# A nanobody against a helical site on an actinomycete ATP-binding protein

The site on this ATP-binding protein from Actinomycetes posed a problem of mixed chemistry. Its helices displayed methionine, leucine and isoleucine among acidic and basic side chains, so a binder had to cover nonpolar surface without stranding the neighboring charges away from water.

Target sequence: MTEQTGTRELEEITSDDTLEHVHALLADLLRTCPVGDMDAMQFELALAEIGANIIEHARDGSTVHLRLEVEVTPDRIEARYRDDGHPARVDLDAVSLPEDVAERGRGLAIAVRVLDELSYRRSDGHNLWRLVRNRTA

Starting nanobody sequence: EVQLVESGGGLVQPGGSLRLSCAASGGTSPFNLMGWFRQAPGKEREFVAAIILKIDLTAYADSVKGRFTISADNSKNTAYLQMNSLKPEDTAVYYCAKVDDDGKADWGQGTLVTVSS

Here is the predicted structure of the unmutated complex.
């Protein structure tokens, strides 16, 4: 039976396997709560690109604790990342500013383009990312 | 405009191997994601594998993990799917797809893989 709404969560210390775990989480949710293939593929790409940025923070010698929640509703696919790594603006100086995104790594530029909303904030020692793609009928 | 051409499909016995190729041509921008999907008769299309070219990140459906390997040659705008230990359940039309810098997804026309005795 397919469901119209569903949520999955993971929480772990980042590692070389974390992005596979993120993929598995989304794939399991989409098996239960199917969405259009275009929406799924583009959301998967965005989810992986943001996850990769979080994991890169950990490779500078930091231990990073990551929480991800993914939700499907009739109207949208939404994900919320929370991590305790360094602030993204610090890492954006090491990776690239928005004008430099296309030159350094096109993943962030693609995430911005395939999502209806992408937001970031820093609160109480945590990075909080919110990703939203509205579903096509 | 970008055209995606799959090749390498065919008939193989259970336990056998095939290598699929997906070549992209005519595009003005490098790909950021290339992926493989499949559709068996009477079933919905399902995700198989994907690679994000710039960071060499791979992802796989659970049903193929450990048996299939995706790779890419960025200089040729080509992705490959090495399929080992094939099972009858892998029988499907395999499609490649890409996402470009504008976020647009395009599909190939598909290549048939049949796994049977």
């Amino acid at each position: 039976m397919t469901e119209q709404t569903g949520t999955r969560e993971l929480e772990e210390i980042t590692s070389d396997d974390t992005l596979e775990h993120v993929h598995a989480l989304l794939a399991d949710l989409l098996r239960t709560c199917p969405v259009g293939d275009m929406d799924a593929m583009q959301f998967e790409l965005a989810l992986a690109e943001i996850g990769a940025n979080i994991i890169e923070h950990a490779r500078d010698g930091s231990t990073v604790h990551l929480r991800l929640e993914v939700e499907v509703t009739p109207d949208r696919i939404e994900a919320r990342y929370r991590d305790d790594g360094h602030p993204a603006r610090v890492d954006l100086d090491a990776v690239s500013l928005p004008e430099d995104v296309a030159e350094r790594g096109r993943g962030l530029a693609i995430a911005v383009r395939v999502l209806d909303e992408l937001s970031y904030r820093r609160s109480d020692g945590h990075n909080l990312w919110r990703l939203v793609r509205n579903r096509t009928a | 405009e970008v055209q995606l051409v799959e090749s390498g499909g065919g008939l193989v016995q259970p336990g056998g191997s095939l290598r699929l190729s997906c070549a992209a041509s005519g595009g003005t921008s490098p790909f950021n994601l290339m992926g493989w999907f499949r559709q068996a008769p009477g079933k919905e299309r399902e995700f198989v594998a994907a690679i994000i070219l710039k960071i060499d990140l791979t992802a796989y459906a659970d049903s193929v993990k450990g048996r299939f390997t995706i790779s890419a040659d960025n200089s040729k705008n080509t992705a490959y799917l090495q399929m080992n230990s094939l099972k009858p359940e892998d029988t499907a039309v395999y499609y490649c797809a890409k996402v470009d810098d504008d976020g647009k997804a395009d599909w190939g026309q598909g290549t048939l893989v049949t796994v049977s005795s």

All structures and binding outcomes described here were computational predictions, and none was measured. Residues were numbered sequentially along each chain, not by an antibody scheme. Every mutation was made in the nanobody, and each mutant was compared with the parent sequence, meaning the best design up to that point.

Mutant 1. Lys54Trp replaced a CDR2 lysine lying near the like charge of target Arg106, while Ala105Leu enlarged a CDR3 residue resting on target Met38. The pair ranked worse and was discarded. No reliable bound arrangement emerged, so any benefit of removing the repulsion could not be separated from the possible cost of added bulk.

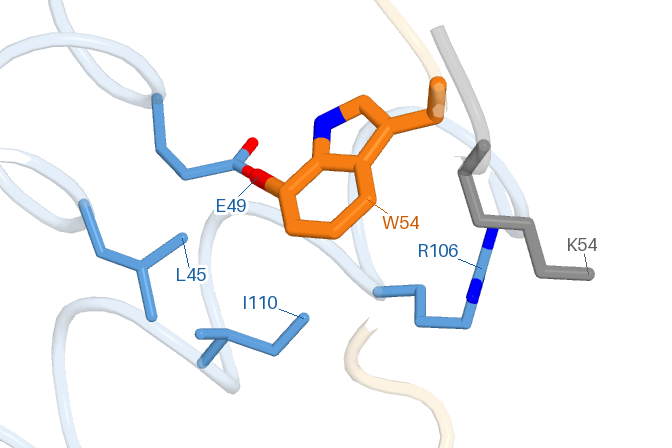
Lys54Trp near target Leu45, Glu49, Arg106 and Ile110, with the old side chain gray, the new one orange and target residues blue. These views use one predicted model apiece and draw its polar contacts as dashes; only those that persist from model to model count as bonds in the text.

Mutant 2. Leu33Ile altered a CDR1 contact with target Met41 and Leu45, and Asp56Pro changed a CDR2 residue with no stable partner. A large predicted gain made this the parent sequence. Ile33 touched the same residues and Pro56 stayed off the target, leaving the gain unexplained by contacts. Isoleucine may have fitted more snugly, or proline may have stiffened its loop.

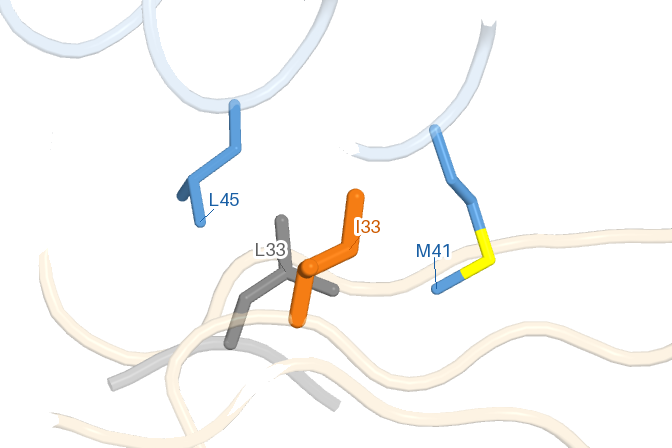
Leu33Ile beside target Met41 and Leu45.

Mutant 3. Asn32Asp and Ile33Tyr changed neighbors in CDR1, the first lying against target Leu45 and Ile110, the second against Met41 and Leu45. The calculation favored the pair, and both were carried forward. Tyr33 kept the nonpolar contacts and added a hydrogen bond to target Glu44, while Asp32 retained only Ile110. Elsewhere, binder Asp101 gained a salt bridge to target Arg106, and binder Phe37 lost contact with target Asp37. A ring with a polar tip plausibly suited this boundary between oily and charged surface, although its contribution was not isolated.

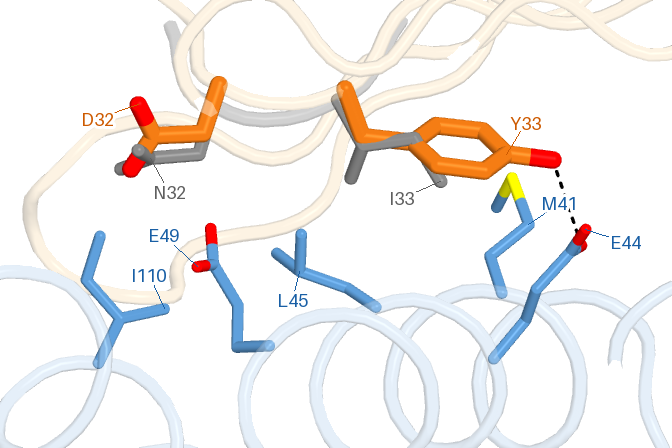
Ile33Tyr and Asn32Asp with target Met41, Glu44, Leu45, Glu49 and Ile110.

Mutant 4. Phe31Ile changed a CDR1 residue without a lasting target contact, and Val99Leu lengthened a CDR3 side chain seated on target Met41 and Leu45. Binding was predicted to weaken greatly, and the parent was kept. Ile31 made no steady contact either. Leu99 additionally reached target Gln42, but binder Asp32 lost target Ile110 and binder Ile55 lost target Glu49. The longer side chain may have pushed other loops out of place.

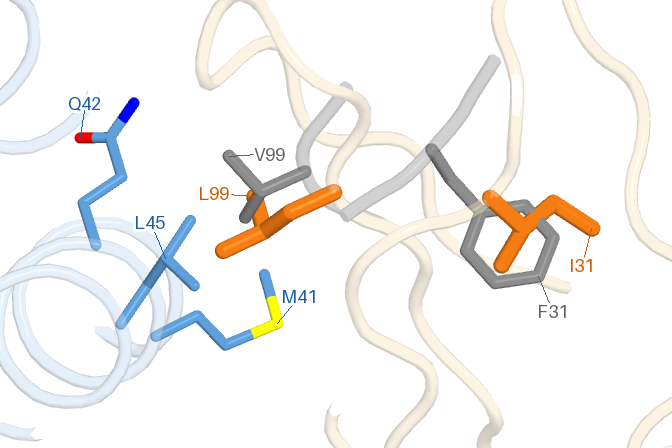
Val99Leu and Phe31Ile, with target Met41, Gln42 and Leu45.

Mutant 5. Tyr33Ile was combined with Val99Leu. Both original residues lay on target Met41 and Leu45, and the tyrosine also bonded to Glu44. This mutant ranked far worse and was dropped. Its position on the target was uncertain. Since Ile33 had served in an earlier parent, suspicion fell partly on Leu99, though losing the ring may also have mattered.

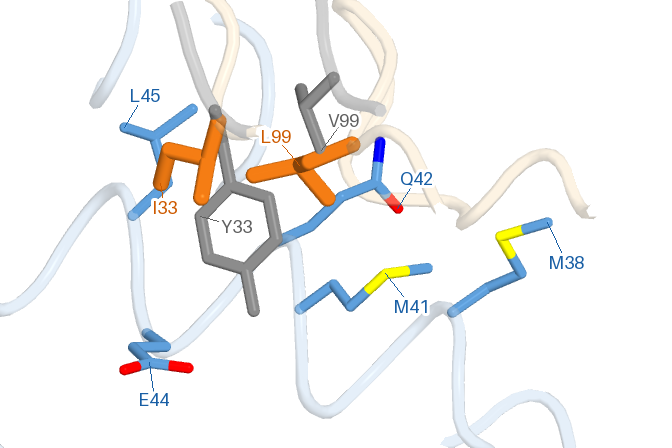
Tyr33Ile and Val99Leu, laid onto the parent's pose, with target Met38, Met41, Gln42, Glu44 and Leu45.

Mutant 6. Tyr33His exchanged the ring that met target Met41, Leu45 and Glu44, while Asp106Ala trimmed a CDR3 residue that only grazed target Met38. The result was a predicted loss, so neither was retained. His33 touched the same residues but hydrogen-bonded to the Met41 backbone in place of Glu44, and Ala106 still grazed Met38. The smaller, more polar imidazole perhaps covered the nonpolar patch less well.

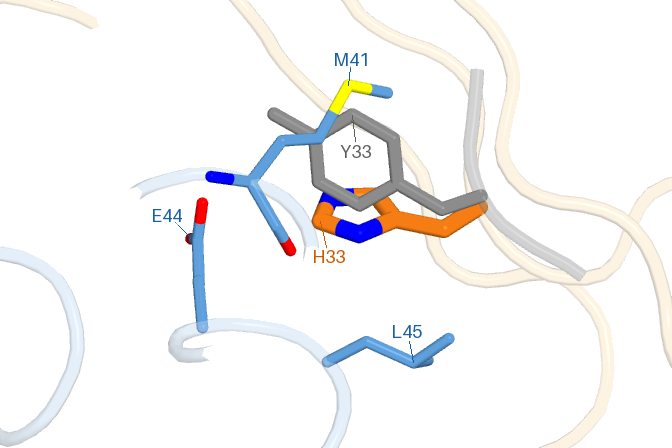
Tyr33His with target Met41, Glu44 and Leu45.

Mutant 7. Asp32Tyr replaced a residue touching target Ile110. Lys54Arg replaced one that formed a salt bridge with target Glu103 close to Arg106. Predicted affinity was essentially unchanged, and the parent stood. Tyr32 added contact with target Leu45, while Arg54 kept the salt bridge and lay against Arg106. Better nonpolar coverage may have been offset by the adjoining positive charges, or neither change mattered much.

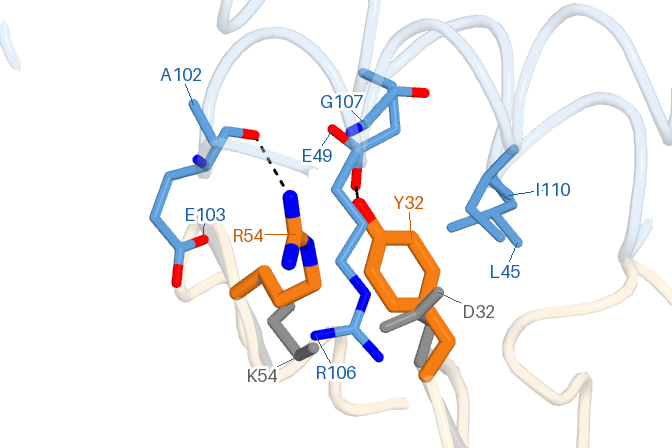
Lys54Arg and Asp32Tyr with target Leu45, Glu49, Glu103, Arg106 and Ile110.

Mutant 8. Pro56Asp restored the original residue at a position off the interface, and Val99Arg put a charge where valine had met target Met41 and Leu45. The calculation strongly disfavored this mutant, which was set aside. It yielded no dependable complex. Burying a long cation on nonpolar surface was a likely cost, possibly compounded by a looser CDR2.

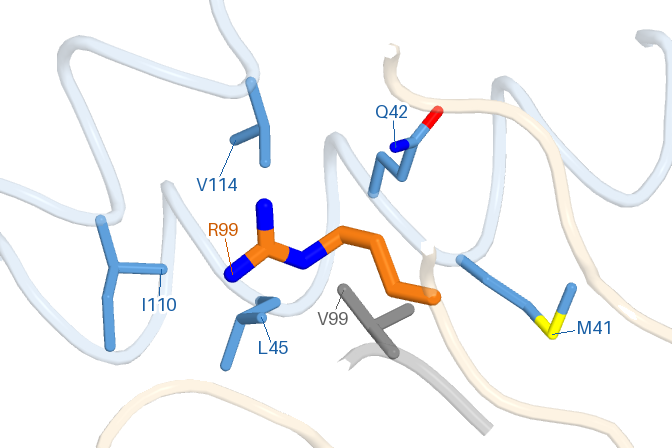
Val99Arg, laid onto the parent's pose, with target Met41, Gln42, Leu45, Ile110 and Val114.

Mutant 9. Phe31Ile and Lys104Glu changed residues with no persistent target contacts, while Asp32Trp replaced the aspartate on target Ile110. Together they were expected to enhance affinity, and the mutant became the parent sequence. Trp32 spread across target Leu45, Glu49, Arg106, Gly107 and Ile110. Ile31 remained uninvolved, Glu104 brushed target Gln42, and binder Lys54 no longer sat near target Arg106. The broad indole, able to cover both hydrophobic residues and the stems of charged ones, was the likeliest contributor, but it was not tested alone.

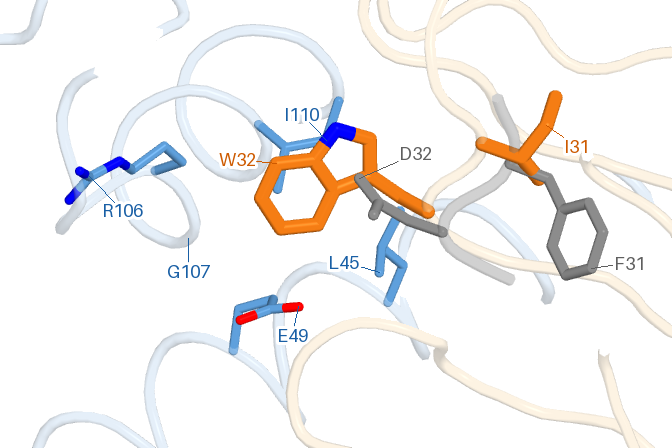
Asp32Trp and Phe31Ile, with target Leu45, Glu49, Arg106, Gly107 and Ile110.

Mutant 10. Trp32Asp removed that indole from its patch around target Ile110, and Val99Leu replaced a valine now touching only target Leu45. A large predicted loss left the parent in place. Asp32 held only Leu45, whereas Leu99 reached target Met41, Gln42 and Leu45, and binder Ala105 lost Gln42. Binder Tyr33 recovered its hydrogen bond to target Glu44, which had lapsed in the parent, but this apparently could not compensate.

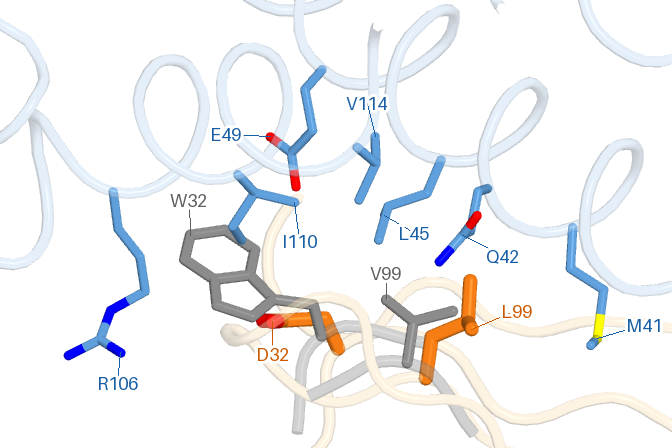
Trp32Asp and Val99Leu with target Met41, Gln42, Leu45, Glu49, Arg106 and Ile110.

Mutant 11. Leu53Phe, at a CDR2 position lacking a steady partner, accompanied Val99Leu at the contact with target Leu45. The mutant ranked worse and was not adopted. Phe53 found no partner either. Leu99 again extended to target Met41 and Gln42 while binder Ala105 lost Gln42, suggesting that leucine crowded its neighbors. The milder loss than in mutant 10 was consistent with a benefit from keeping Trp32.

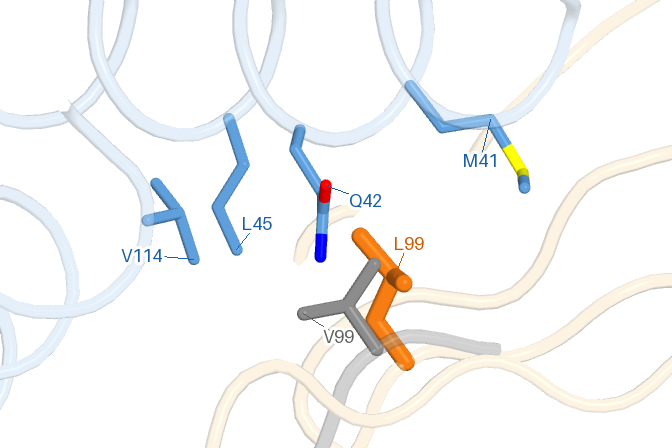
Val99Leu with target Met41, Gln42, Leu45 and Val114.

Mutant 12. Trp32Asn and Tyr33Leu removed the CDR1 rings covering target Met41, Leu45, Ile110 and nearby residues. Gly103Phe replaced a CDR3 glycine whose backbone hydrogen-bonded to target Gln42. The combination was expected to reduce affinity sharply and was abandoned. The nanobody could not be placed with confidence. Lost aromatic surface, a distorted CDR3 backbone, or both could have been responsible.

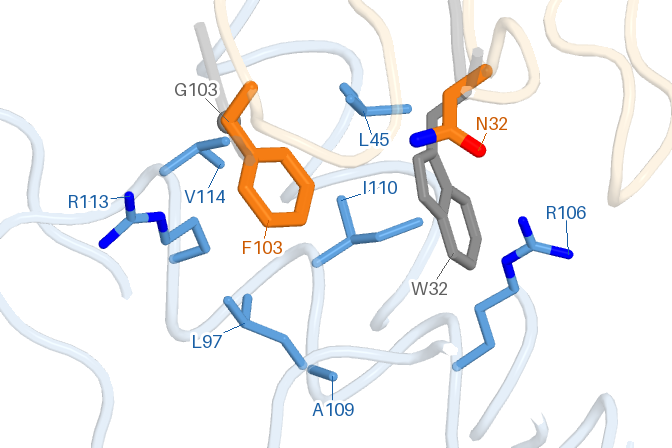
Gly103Phe and Trp32Asn with target Leu45, Arg106, Ile110, Arg113 and Val114.

Mutant 13. Trp32Asp and Tyr33Ile replaced the same rings, the first lying from target Leu45 to Ile110 and the second on Met41 and Leu45, with CDR3 left intact. This mutant was heavily disfavored by the calculation, and the parent remained. The nanobody shifted, with Asp32 touching only Leu45 and Ile33 only Met41. Binder Ile55 lost target Glu49, and binder Ala105 lost target Gln42. The aromatic pair thus appeared to anchor the wider interface.

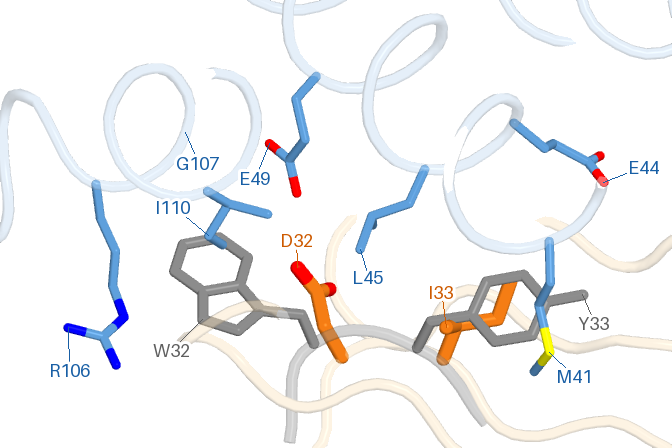
Trp32Asp and Tyr33Ile with target Met41, Glu44, Leu45, Glu49, Arg106 and Ile110.

Mutant 14. Leu57Ile moved the branch point of a CDR2 residue resting on target Leu19, and Ala105Leu enlarged the residue touching target Met38 and Gln42. Predicted binding weakened markedly, so both were rejected. As in mutant 1, which shared Ala105Leu, no credible binding geometry was found. Position 105 probably had little spare room, although Ile57 may have contributed.

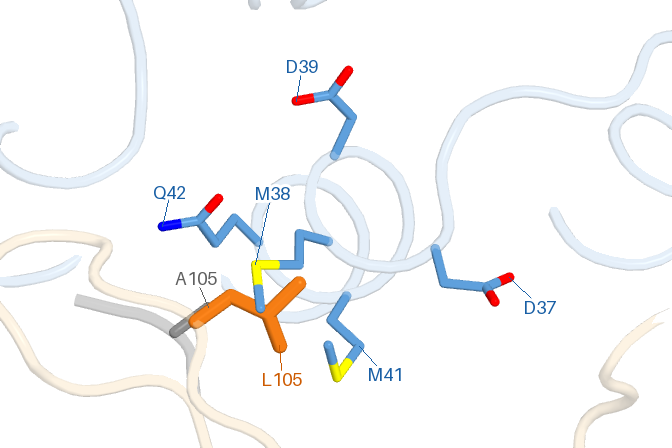
Ala105Leu, laid onto the parent's pose, with target Asp37, Met38, Met41 and Gln42.

Mutant 15. Tyr33Phe removed the hydroxyl from the ring on target Met41 and Leu45. Ile55Leu reshaped a CDR2 side chain nestled among target Leu19, Ala48, Glu49 and Ala52. These conservative mutations brought a large predicted loss and were not kept. With no trustworthy bound structure, the cause stayed unclear. The parent's Tyr33 lacked a steady bond to target Glu44, so the shape of Ile55 may have mattered at least as much as the hydroxyl.

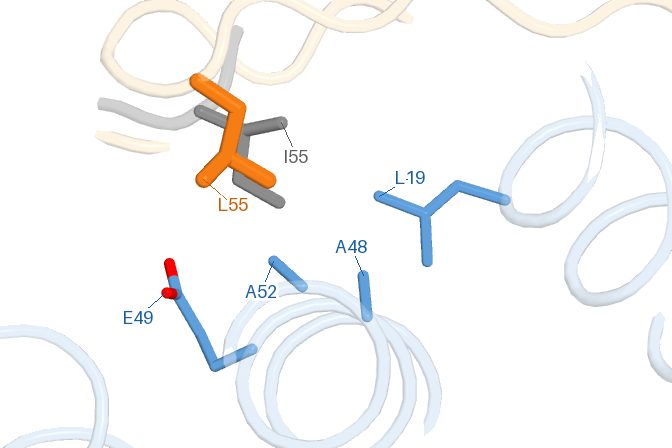
Ile55Leu with target Leu19, Ala48, Glu49 and Ala52.

Mutant 9 was the best design overall. It carried Phe31Ile, Asn32Trp, Leu33Tyr, Asp56Pro and Lys104Glu relative to the start, ranked far better than that sequence, and had a confidently predicted interface.

Final nanobody sequence: EVQLVESGGGLVQPGGSLRLSCAASGGTSPIWYMGWFRQAPGKEREFVAAIILKIPLTAYADSVKGRFTISADNSKNTAYLQMNSLKPEDTAVYYCAKVDDDGEADWGQGTLVTVSS

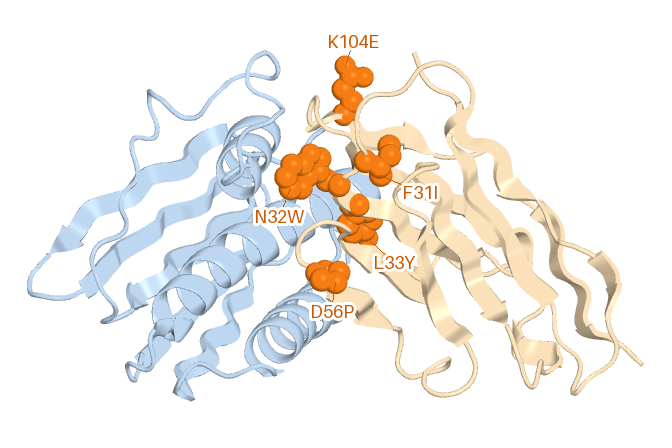
The final complex, with the target pale blue, the nanobody pale orange and side chains differing from the start as orange spheres.

The predictions favored broad aromatic cover of the target's Met41, Leu45 and Ile110, supplied by binder Trp32 and Tyr33. Around this pair they favored compact residues: Val99 on target Leu45, Ala97 on Met41, Ala105 on Met38 and Gln42, and Gly103 with its backbone bonded to Gln42. In CDR2, the favored designs kept Ile55 in the patch between target Leu19 and Ala52, Leu57 on Leu19 and Ile52 on Leu45, with Pro56 as a possible conformational support. Framework contacts, never varied, completed the modelled interface: binder Phe37 and Trp107 lay on target Met41, binder Phe47 lay on target His23, and binder Arg45 formed a salt bridge with target Asp37.

The calculations argued against replacing the CDR1 rings with smaller residues, adding length or charge at binder position 99, adding bulk at 105, and assuming that leucine and isoleucine were interchangeable in CDR2. Because mutations always came in combination, these preferences remained inferences, best supported where the same mutation recurred with different partners.